# Antibody Fv against Hydra cystatin-B: mutation notes

The target was cystatin-B from Hydra vulgaris, a member of a family known for inhibiting cysteine proteases. The binder was an antibody Fv, a heavy and a light variable domain. Residues are numbered sequentially along each chain, not by an antibody scheme.

Target sequence: MSMPGGTTAMKDATDEVQHIIEKVKDQVLGKVNDALENYKAISFKTQVVAGVNYFIKVDIGNDRYIHLRVFRPLPFDNEKFELHSVQEHKSKEDELKYF

Starting binder, heavy then light chain: VH: QVQLPESGPRLVKPSETLSLTCSVSGEPVIREYTYRTWIRQHPGKGLEWIGNIFYTGRTYYSPSLKTRLTISIDTSKNQFYLRLNSATAADTAVYYCARELSPVGDEATDAFGMDVWGQGTTVTVSS VL: DIVMTQSPLSLPVTPGEPASISCRSSQSVVYVLGYDYLDWYLQKPGQSPQLLIYLASYRASGVPDRFSGSGSGTYFTLKISRVEAEDVGVYYCMQRLGAPYTFGQGTKVEIK

Modelled complex:
């Protein structure tokens, strides 16, 4: 029986996931050292919590990648996406894991 | 094993502040994606959610109590607190603290929801 | 506020027989991944509430498999396949999609 709460299998990014990374872009810019020469969601995993965690691989240009953990709160909390963690210096092949 | 004993005065005079402590043992009071929650139960009645505090420090309060209510965390004591100002007889109840759990990590190994509750403490507001 | 309505409010049972409790919410408790933010709790006489079912249908750790939850959206059911004497108490559904979190009125389960 599949229990909720773990991270899902990886999926290709959707327009919704691209929208999510755009909503937190200012927070990302405050945490990364590299210029964002591109900013495109590639793939993601989700995790049900009291809300949703998104783990997103983002192409930032020149074969450079970052991983984001973005929290989407429940609706009583005004759907304000929050960047909770960033991993820099990832490769295209690096697995999205809980961080 | 996580335990959440409540403590505080059993009798509170009207207009004074009702103050309760939940002591967290078995884990840090700050745990990712966890809420620390207060719930009460009036004599002979059902359960009423009072409010909670998220691990980031953000609080959510029942609208009927919001103007009188403060929930806070003290990490150095590993505790969280309920303060309800201007108590009235209508605040007489059993008060529970609870952990509202969310998963951490890649594997789904934990339950959600209010999986651990304190034993409850009765507070009477009376002259 | 999301109003939670339980039925029945009193449920006398004979040990060994099934029991069923319904819970209806005044609006949907489903969120973006399709999970229903609805839990079931049992408060045994003289005890604190304990979690039975979370997200409508998942049993909490240590909860016997005679308990099952089902439903989605606005209508939910808790079933006990074979009631045991230790199952007496007050059962509450609760939604935690919206603040304030709200409980149903409770269903008191007693042995006949």
């Amino acid at each position: 029986m599949s229990m909720p709460g773990g991270t899902t299998a990886m999926k290709d990014a959707t327009d919704e996931v691209q929208h999510i990374i755009e909503k937190v872009k200012d927070q990302v810019l405050g945490k990364v050292n590299d210029a964002l020469e591109n900013y495109k969601a590639i793939s993601f995993k989700t995790q049900v919590v009291a809300g949703v965690n998104y783990f997103i691989k983002v192409d930032i240009g020149n074969d450079r990648y970052i991983h984001l953990r973005v929290f989407r709160p429940l609706p009583f909390d005004n759907e304000k996406f929050e960047l909770h963690s960033v991993q820099e210096h990832k490769s295209k092949e690096d697995e999205l894991k809980y961080f | 094993q996580v335990q959440l004993p409540e403590s505080g005065p059993r009798l509170v005079k009207p207009s004074e502040t009702l103050s309760l402590t939940c002591s967290v043992s078995g884990e840090p009071v700050i745990r990712e994606y966890t809420y620390r929650t207060w719930i009460r139960q009036h004599p002979g009645k059902g359960l009423e959610w009072i409010g909670n505090i998220f691990y980031t420090g953000r609080t959510y309060y029942s609208p009927s109590l919001k103007t009188r209510l403060t929930i806070s965390i003290d990490t150095s004591k590993n505790q969280f607190y309920l303060r309800l100002n201007s108590a009235t007889a209508a605040d007489t109840a059993v008060y529970y603290c609870a952990r509202e759990l969310s998963p951490v990590g890649d594997e789904a190994t934990d339950a959600f929801g209010m999986d651990v509750w304190g034993q409850g403490t009765t507070v009477t507001v009376s002259s | 506020d999301i109003v939670m309505t339980q039925s029945p409010l009193s449920l006398p049972v004979t040990p060994g027989e099934p029991a069923s409790i319904s819970c209806r919410s005044s609006q949907s408790v489903v969120y973006v991944l399709g999970y229903d933010y609805l839990d079931w709790y049992l408060q045994k006489p003289g005890q604190s509430p304990q979690l039975l079912i979370y997200l409508a249908s998942y049993r909490a750790s240590g909860v016997p498999d005679r308990f099952s939850g089902s439903g989605s959206g606005t209508y939910f059911t808790l079933k006990i396949s074979r009631v045991e004497a230790e199952d007496v108490g007050v059962y509450y559904c609760m939604q935690r999609l919206g603040a304030p979190y709200t409980f149903g009125q409770g269903t008191k389960v007693e042995i006949k």

All structures and all shifts in binding described here were computed by a model that scores predicted interfaces; none was measured.

## The site

The modelled site combined the target's N-terminal segment (Ser2 to Thr7), the strand and loop from Thr46 to Asn53, strand residues Arg69, Phe71, Arg72, Glu82 and His84, the loop from Pro73 to Asp77, and Lys97 and Tyr98 near the C-terminus. Much of it was nonpolar, with charges at the edges.

In the starting design, heavy Tyr33 packed on Asn53, Phe71 and His84 and hydrogen-bonded to Asn53, Arg69 and His84. Heavy Glu32 formed a salt bridge with Arg69, and heavy Arg58 formed one with Asp77. The third heavy loop ran from the N-terminal segment to Tyr98, with heavy Phe112 against Pro4, Gly5 and Val48. The light chain covered Pro4 and the Pro73 to Phe76 loop, largely with tyrosines and leucines.

Each mutant below was compared with the working design, which changed only when a mutant ranked above it.

## Heavy Ser102Gly and heavy Gly105Leu

For binding to the target, heavy Ser102Gly with heavy Gly105Leu was predicted to be strongly harmful, and the starting design stayed the working design. Ser102 had packed on target Val49, and its side chain had hydrogen-bonded to the backbone of Ala50. Gly105 had used its own backbone to hydrogen-bond to Gln47. The model found no reliable placement for the mutant, so its new contacts cannot be read. One likely factor is that glycine has no side chain with which to replace the serine's bond.

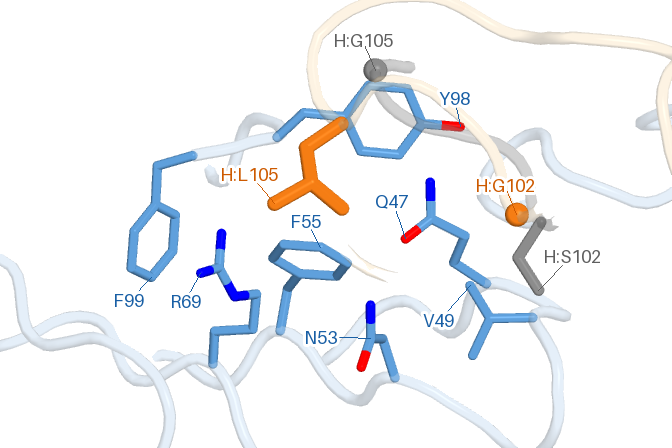
Heavy Ser102Gly and Gly105Leu near target Gln47, Val49 and Tyr98, with old side chains gray, new ones orange and target residues blue. Only one of the repeated predictions is pictured each time, with dashes for its possible hydrogen bonds; the text counts only contacts that most of the models share.

## Heavy Ser102Thr and heavy Asp106Asn

Heavy Ser102Thr and heavy Asp106Asn together were predicted to be unfavorable for binding, so the working design was unchanged. Thr102 still packed on Val49 but lost the bond to the backbone of Ala50. Asp106 had bonded to Thr7 through both backbone and side chain, and had packed on Lys97 and Tyr98. Asn106 kept only Tyr98, including the bond to its backbone. Losing a negative charge beside Lys97 may have contributed, though the two mutations were not separated.

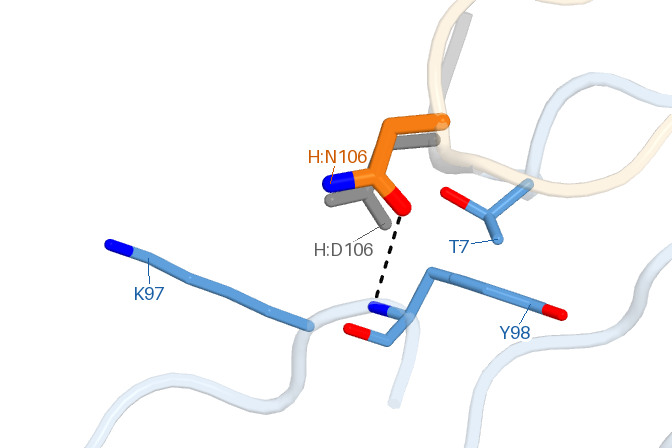
Heavy Asp106Asn near target Thr7, Lys97 and Tyr98.

## Heavy Gly105Tyr and light Ala99Lys

Computed for heavy Gly105Tyr with light Ala99Lys: much weaker binding to the target. The working design was kept. Gly105 had offered only its backbone bond to Gln47, while light Ala99 had packed on Phe76. No dependable pose emerged for the mutant, so neither new side chain could be assigned a contact. A charged lysine facing the aromatic Phe76 was probably a poor exchange for a small nonpolar alanine.

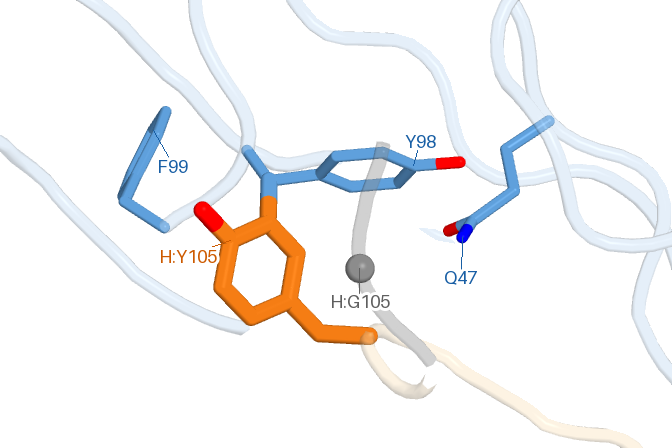
Heavy Gly105Tyr near target Gln47, Tyr98 and Phe99.

## Heavy Ser102Thr, heavy Val104Leu and light Tyr101Gly

In silico, the affinity of the mutant carrying heavy Ser102Thr, heavy Val104Leu and light Tyr101Gly declined relative to the working design, which was retained. This time Thr102 kept both the packing on Val49 and the bond to the backbone of Ala50, and Leu104 stayed on Tyr98 as Val104 had. Light Tyr101, however, had packed on Phe76, and Gly101 held no lasting contact. The salt bridge between heavy Glu32 and Arg69 was also lost. Removing an aromatic side chain from Phe76 was a plausible part of the cost.

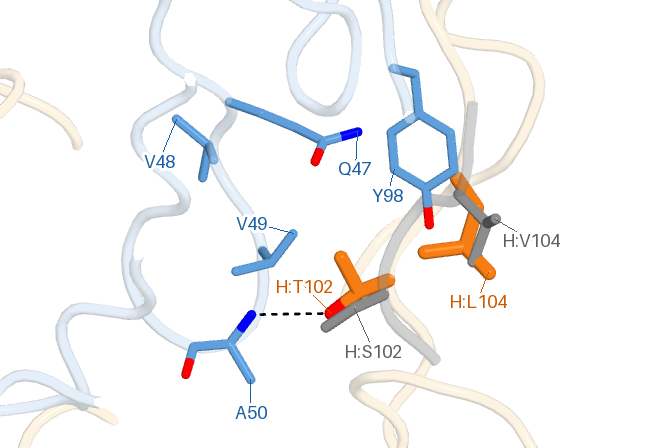
Heavy Ser102Thr and Val104Leu near target Val49, Ala50 and Tyr98.

## Heavy Tyr35Trp, heavy Asp106Ser and light Leu97Arg

By prediction, heavy Tyr35Trp, heavy Asp106Ser and light Leu97Arg rendered the binder far less sticky toward the target, and the working design stood. Tyr35 had packed on Ala50, Asp106 had joined Thr7, Lys97 and Tyr98, and light Leu97 had packed on Pro75. The model could not place the mutant with confidence, which leaves the three changes impossible to rank. Serine carries no charge to set against Lys97, which may have been one of the problems.

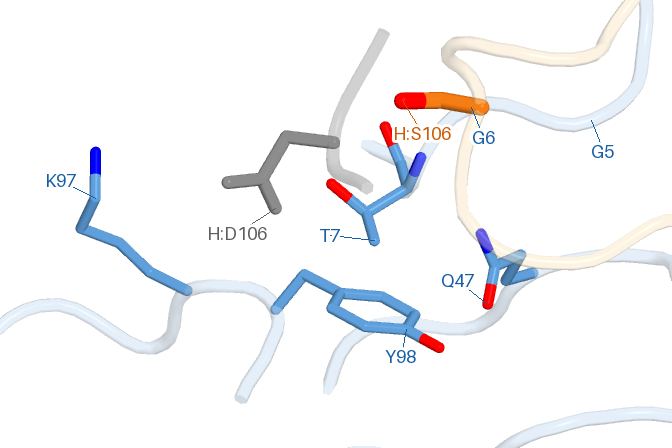
Heavy Asp106Ser, laid onto the earlier design's pose, near target Thr7, Lys97 and Tyr98.

## Heavy Tyr60Phe, heavy Val104Ile and light Tyr37Trp

With heavy Tyr60Phe, heavy Val104Ile and light Tyr37Trp made together, binding to the target would probably be improved, and this mutant became the working design. Phe60 kept Tyr60's packing on Phe76 and Asp77 but gave up the hydrogen bond to Asp77. Ile104 stayed on Tyr98. Light Tyr37 had bonded to the backbones of Val49 and Gly51 and packed on Leu74; Trp37 dropped those bonds, kept Leu74 and added Val48 and Ala50. The larger nonpolar contact of tryptophan may have outweighed the lost bonds, although the three mutations share the result.

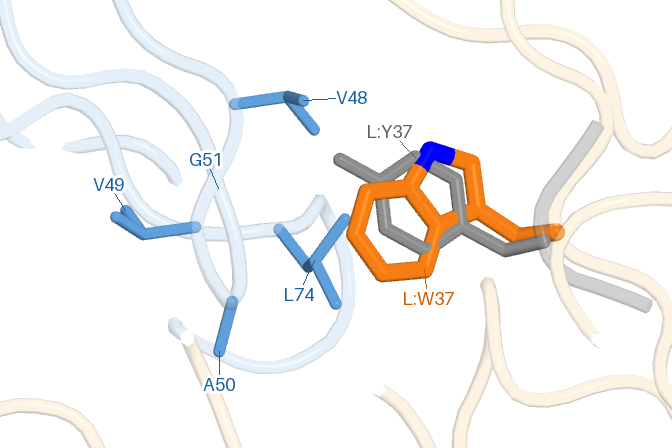
Light Tyr37Trp near target Val48, Val49, Ala50, Gly51 and Leu74.

## Light Leu55Phe and light Ala99Leu

For binding to the target, light Leu55Phe with light Ala99Leu was predicted to be beneficial, and the pair was carried forward into the working design. Leu55 had packed on Pro4, and Phe55 reached Val48 as well. Leu99 stayed on Phe76, where Ala99 had been. There were costs in the heavy chain: Gly105 lost its backbone bond to Gln47, and Asp106 lost its backbone-to-backbone bond with Thr7. Larger nonpolar side chains against a nonpolar surface probably helped, but the two changes cannot be told apart.

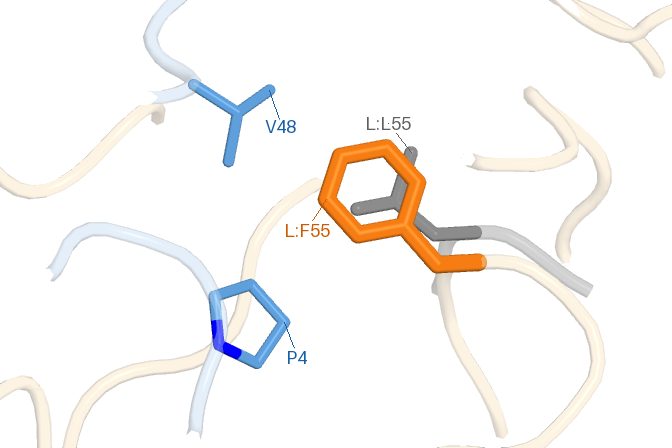
Light Leu55Phe near target Pro4 and Val48.

## Heavy Tyr55Glu and heavy Phe60Leu

Heavy Tyr55Glu and heavy Phe60Leu were predicted to be highly unfavorable for binding, and the working design did not change. Tyr55 by now made only a light contact with His84, and Glu55 made no stable one. Phe60 had packed on Phe76 and Asp77; Leu60 kept Phe76 alone. Nearby, heavy Tyr33 lost its packing on Phe71 and His84, and heavy Tyr35 came off Phe76. Leucine's lack of an aromatic ring may explain some of the loss at position 60, but not the whole drop.

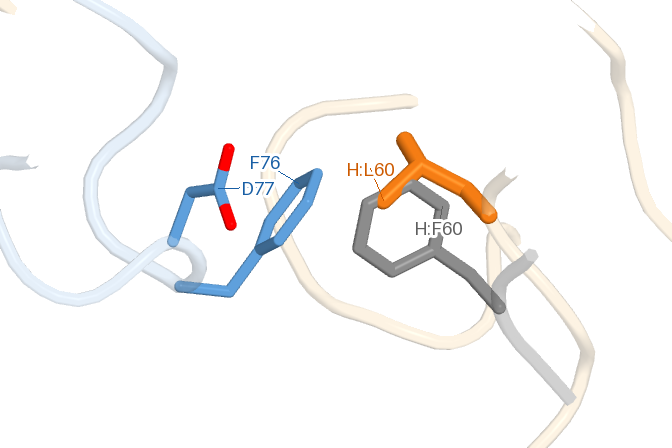
Heavy Phe60Leu near target Phe76 and Asp77.

## Heavy Gly105Ile and light Tyr58Phe

Computed for heavy Gly105Ile with light Tyr58Phe: weaker binding to the target. The working design was kept. Gly105 had only grazed Gly5, Gly6, Gln47 and Tyr98, and Ile105 did much the same without Gly6. Light Tyr58 had packed on Met3 and Pro4; Phe58 held both and added Met1. These contacts do not account for the decline.

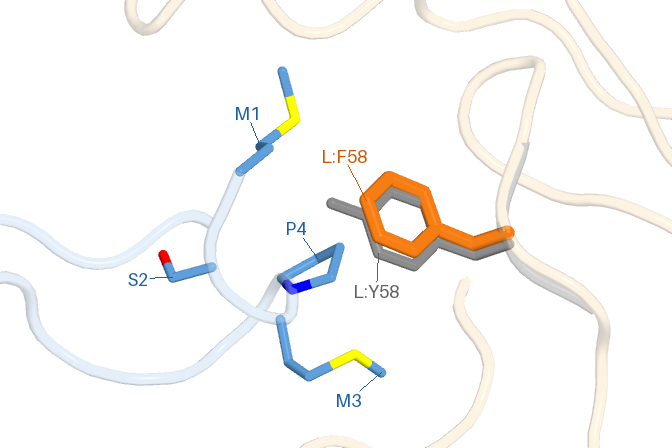
Light Tyr58Phe near target Met1, Met3 and Pro4.

## Heavy Tyr33Asp and light Arg96Val

In silico, the affinity of the heavy Tyr33Asp and light Arg96Val mutant declined sharply relative to the working design, which remained in place. Tyr33 had packed on Val49, Phe71 and His84 and hydrogen-bonded to Asn53, Arg69 and His84. Asp33 kept none of this and made only a faint contact with Tyr98. Light Arg96 had touched Leu74 and Phe76 lightly, and Val96 touched only Leu74. A small, charged aspartate could not replace the tyrosine's aromatic packing, which was probably a major part of the loss.

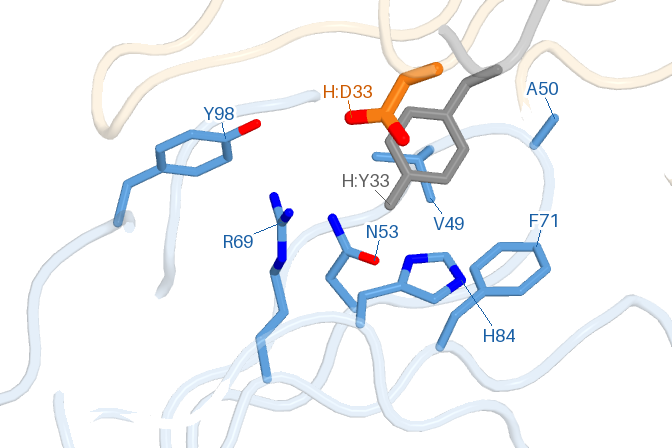
Heavy Tyr33Asp near target Asn53, Arg69, Phe71 and His84.

## Light Tyr31Phe and light Leu33Val

By prediction, light Tyr31Phe and light Leu33Val rendered the binder less sticky toward the target, so the working design was unchanged. Tyr31 had bonded to the backbone of Pro73 and packed on Leu74 and Pro75. Phe31 lost the bond yet spread over Val52, Arg72 and Pro73 too. Leu33 had packed on Thr46, Val48 and Val52, while Val33 made only slight contact with the first two. Valine's smaller side chain may have left that patch underfilled, but the pair was not split.

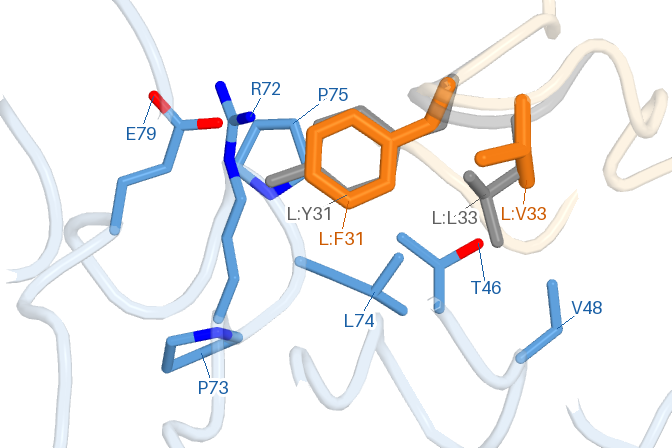
Light Tyr31Phe and Leu33Val near target Thr46, Val48, Pro73, Leu74 and Pro75.

## Light Tyr31Leu and light Arg96Ile

With light Tyr31Leu and light Arg96Ile made together, binding to the target would probably be badly compromised, and the working design was retained. Tyr31 had its bond to the backbone of Pro73 and its packing on Leu74 and Pro75; Arg96 had made only light contacts with Leu74 and Phe76. The mutant's pose was too uncertain to show what replaced them. Leucine has neither the hydroxyl nor the aromatic ring of tyrosine, which is a likely handicap at position 31.

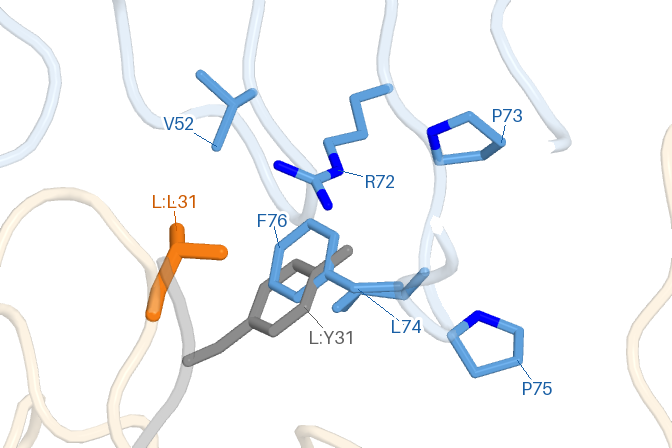
Light Tyr31Leu near target Pro73, Leu74 and Pro75.

## Heavy Tyr55Arg and heavy Ser102Arg

For binding to the target, heavy Tyr55Arg with heavy Ser102Arg was predicted to be strongly harmful, and the working design stayed as it was. Tyr55 had brushed against His84. Ser102 had packed on Val49 and Ala50 and bonded to the backbone of Ala50. The model gave no trustworthy pose for the mutant. A long, charged arginine was probably ill suited to replace a small serine beside two nonpolar residues.

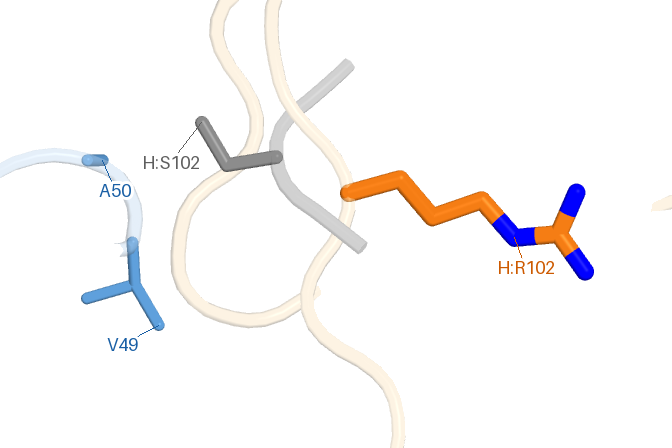
Heavy Ser102Arg near target Val49 and Ala50.

## Heavy Gly105Ser and heavy Phe112Tyr

Heavy Gly105Ser and heavy Phe112Tyr were predicted to be unfavorable for binding, and the working design was kept. On contacts alone the mutant looked richer. Ser105 regained the backbone bond to Gln47, and Tyr112 kept all of Phe112's packing on Pro4, Gly5, Val48 and Val49 while adding bonds to the backbones of Gly5 and Val48. The contacts therefore leave the decline unexplained, and more hydrogen bonds did not mean a better prediction.

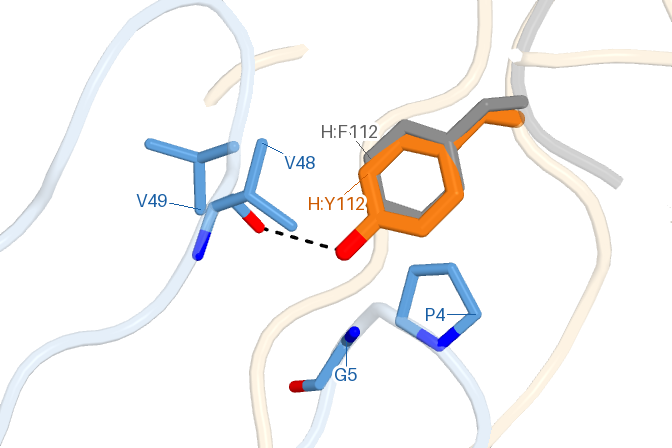
Heavy Phe112Tyr near target Pro4, Gly5, Val48 and Val49.

## Heavy Tyr35Ala and light Leu99Tyr

Computed for heavy Tyr35Ala with light Leu99Tyr: much weaker binding to the target. The working design stayed. Tyr35 had packed on Ala50 and Phe76, and Ala35 held no steady contact. Light Tyr99 still packed on Phe76, as Leu99 had. Heavy Phe54 also came away from Phe71. Cutting a large aromatic side chain down to alanine was the more visible loss, though light Leu99Tyr may have contributed.

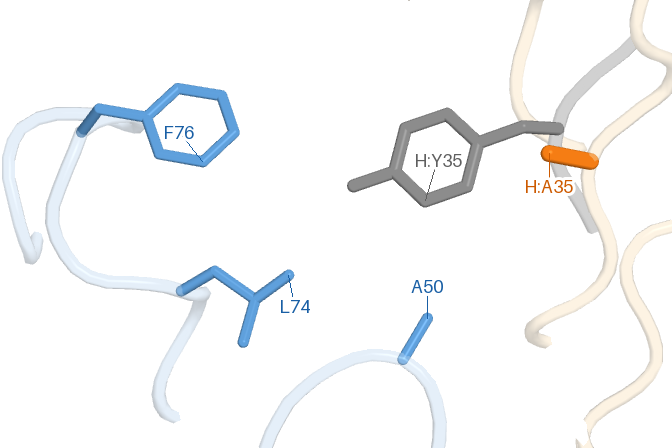
Heavy Tyr35Ala near target Ala50 and Phe76.

## Heavy Phe112Pro and light Trp37Phe

In silico, the affinity of the heavy Phe112Pro and light Trp37Phe mutant declined sharply relative to the working design, which was not replaced. Phe112 had packed on Pro4, Gly5, Val48 and Val49; Pro112 kept only a slight contact with Pro4. Light Trp37 had covered Val48, Ala50 and Leu74, and Phe37 held Leu74 alone. Both replacements were smaller, which probably left less nonpolar surface buried on each side of Val48.

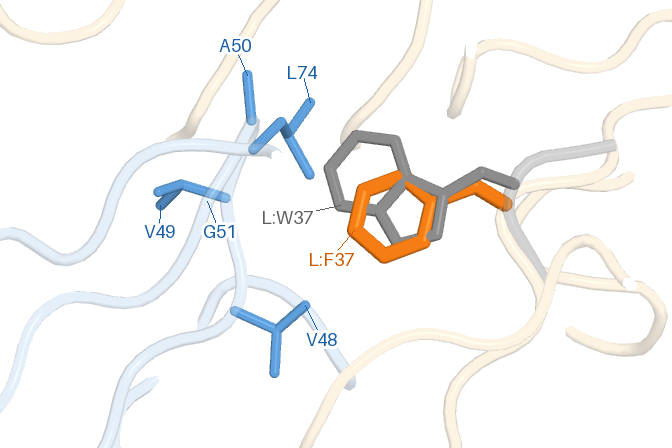
Light Trp37Phe near target Val48, Ala50 and Leu74.

## Heavy Phe112Leu and light Tyr31Trp

By prediction, heavy Phe112Leu and light Tyr31Trp rendered the binder stickier toward the target, and this mutant became the working design. Leu112 gave up Gly5 but kept Pro4, Val48 and Val49. Light Trp31 lost Tyr31's bond to the backbone of Pro73 but packed on Gly51, Val52, Arg72 and Pro73 as well as Leu74 and Pro75. Heavy Pro103 also settled on Gly5, Gln47 and Val49. Tryptophan's broad aromatic surface is a likely contributor, without proof that it outweighed the change at 112.

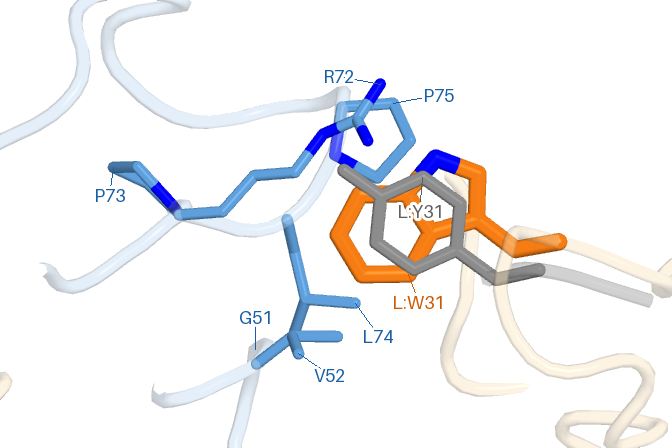
Light Tyr31Trp near target Gly51, Val52, Arg72, Pro73, Leu74 and Pro75.

## The final design

This last mutant was the best overall, predicted to bind far better than the starting design. It carried heavy Tyr60Phe, Val104Ile and Phe112Leu, and light Tyr31Trp, Tyr37Trp, Leu55Phe and Ala99Leu.

Final binder, heavy then light chain: VH: QVQLPESGPRLVKPSETLSLTCSVSGEPVIREYTYRTWIRQHPGKGLEWIGNIFYTGRTFYSPSLKTRLTISIDTSKNQFYLRLNSATAADTAVYYCARELSPIGDEATDALGMDVWGQGTTVTVSS VL: DIVMTQSPLSLPVTPGEPASISCRSSQSVVWVLGYDWLDWYLQKPGQSPQLLIYFASYRASGVPDRFSGSGSGTYFTLKISRVEAEDVGVYYCMQRLGLPYTFGQGTKVEIK

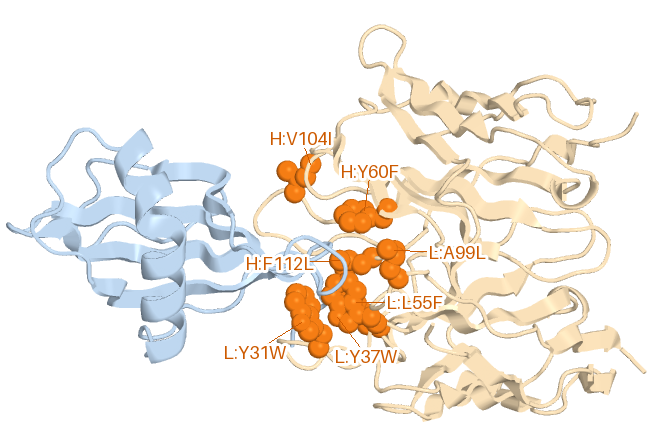
The whole final complex, with the target pale blue, the binder pale orange and the side chains that differ from the start shown as orange spheres.

## What this target wants from a binder

The predictions favored broad nonpolar and aromatic side chains on the light chain, over the surface formed by Pro4, Val48, Ala50 and the Pro73 to Phe76 loop. Tryptophan at light 31 and 37, phenylalanine at light 55 and leucine at light 99 all arrived in favored mutants, though always with partners. At light 31, phenylalanine and leucine appeared only in mutants that ranked lower. At light 37, going back from tryptophan to phenylalanine accompanied a large drop.

On the heavy chain, tyrosine at 33 and 35 looked worth keeping: the first combined packing with hydrogen bonds, and the second sat on Ala50 and Phe76. Position 60 did best with phenylalanine, and 112 with leucine, while tyrosine and proline at 112 fell in weaker mutants. Serine at 102, glycine at 105 and aspartate at 106 were never replaced without a predicted loss, but each replacement came with another mutation, so their individual weight is uncertain.

The predictions advise against putting charge next to the nonpolar patches, shrinking the large side chains there, or adding bulk at heavy 105. They also caution against counting hydrogen bonds: several were given up in favored mutants, and some were gained in a weaker one.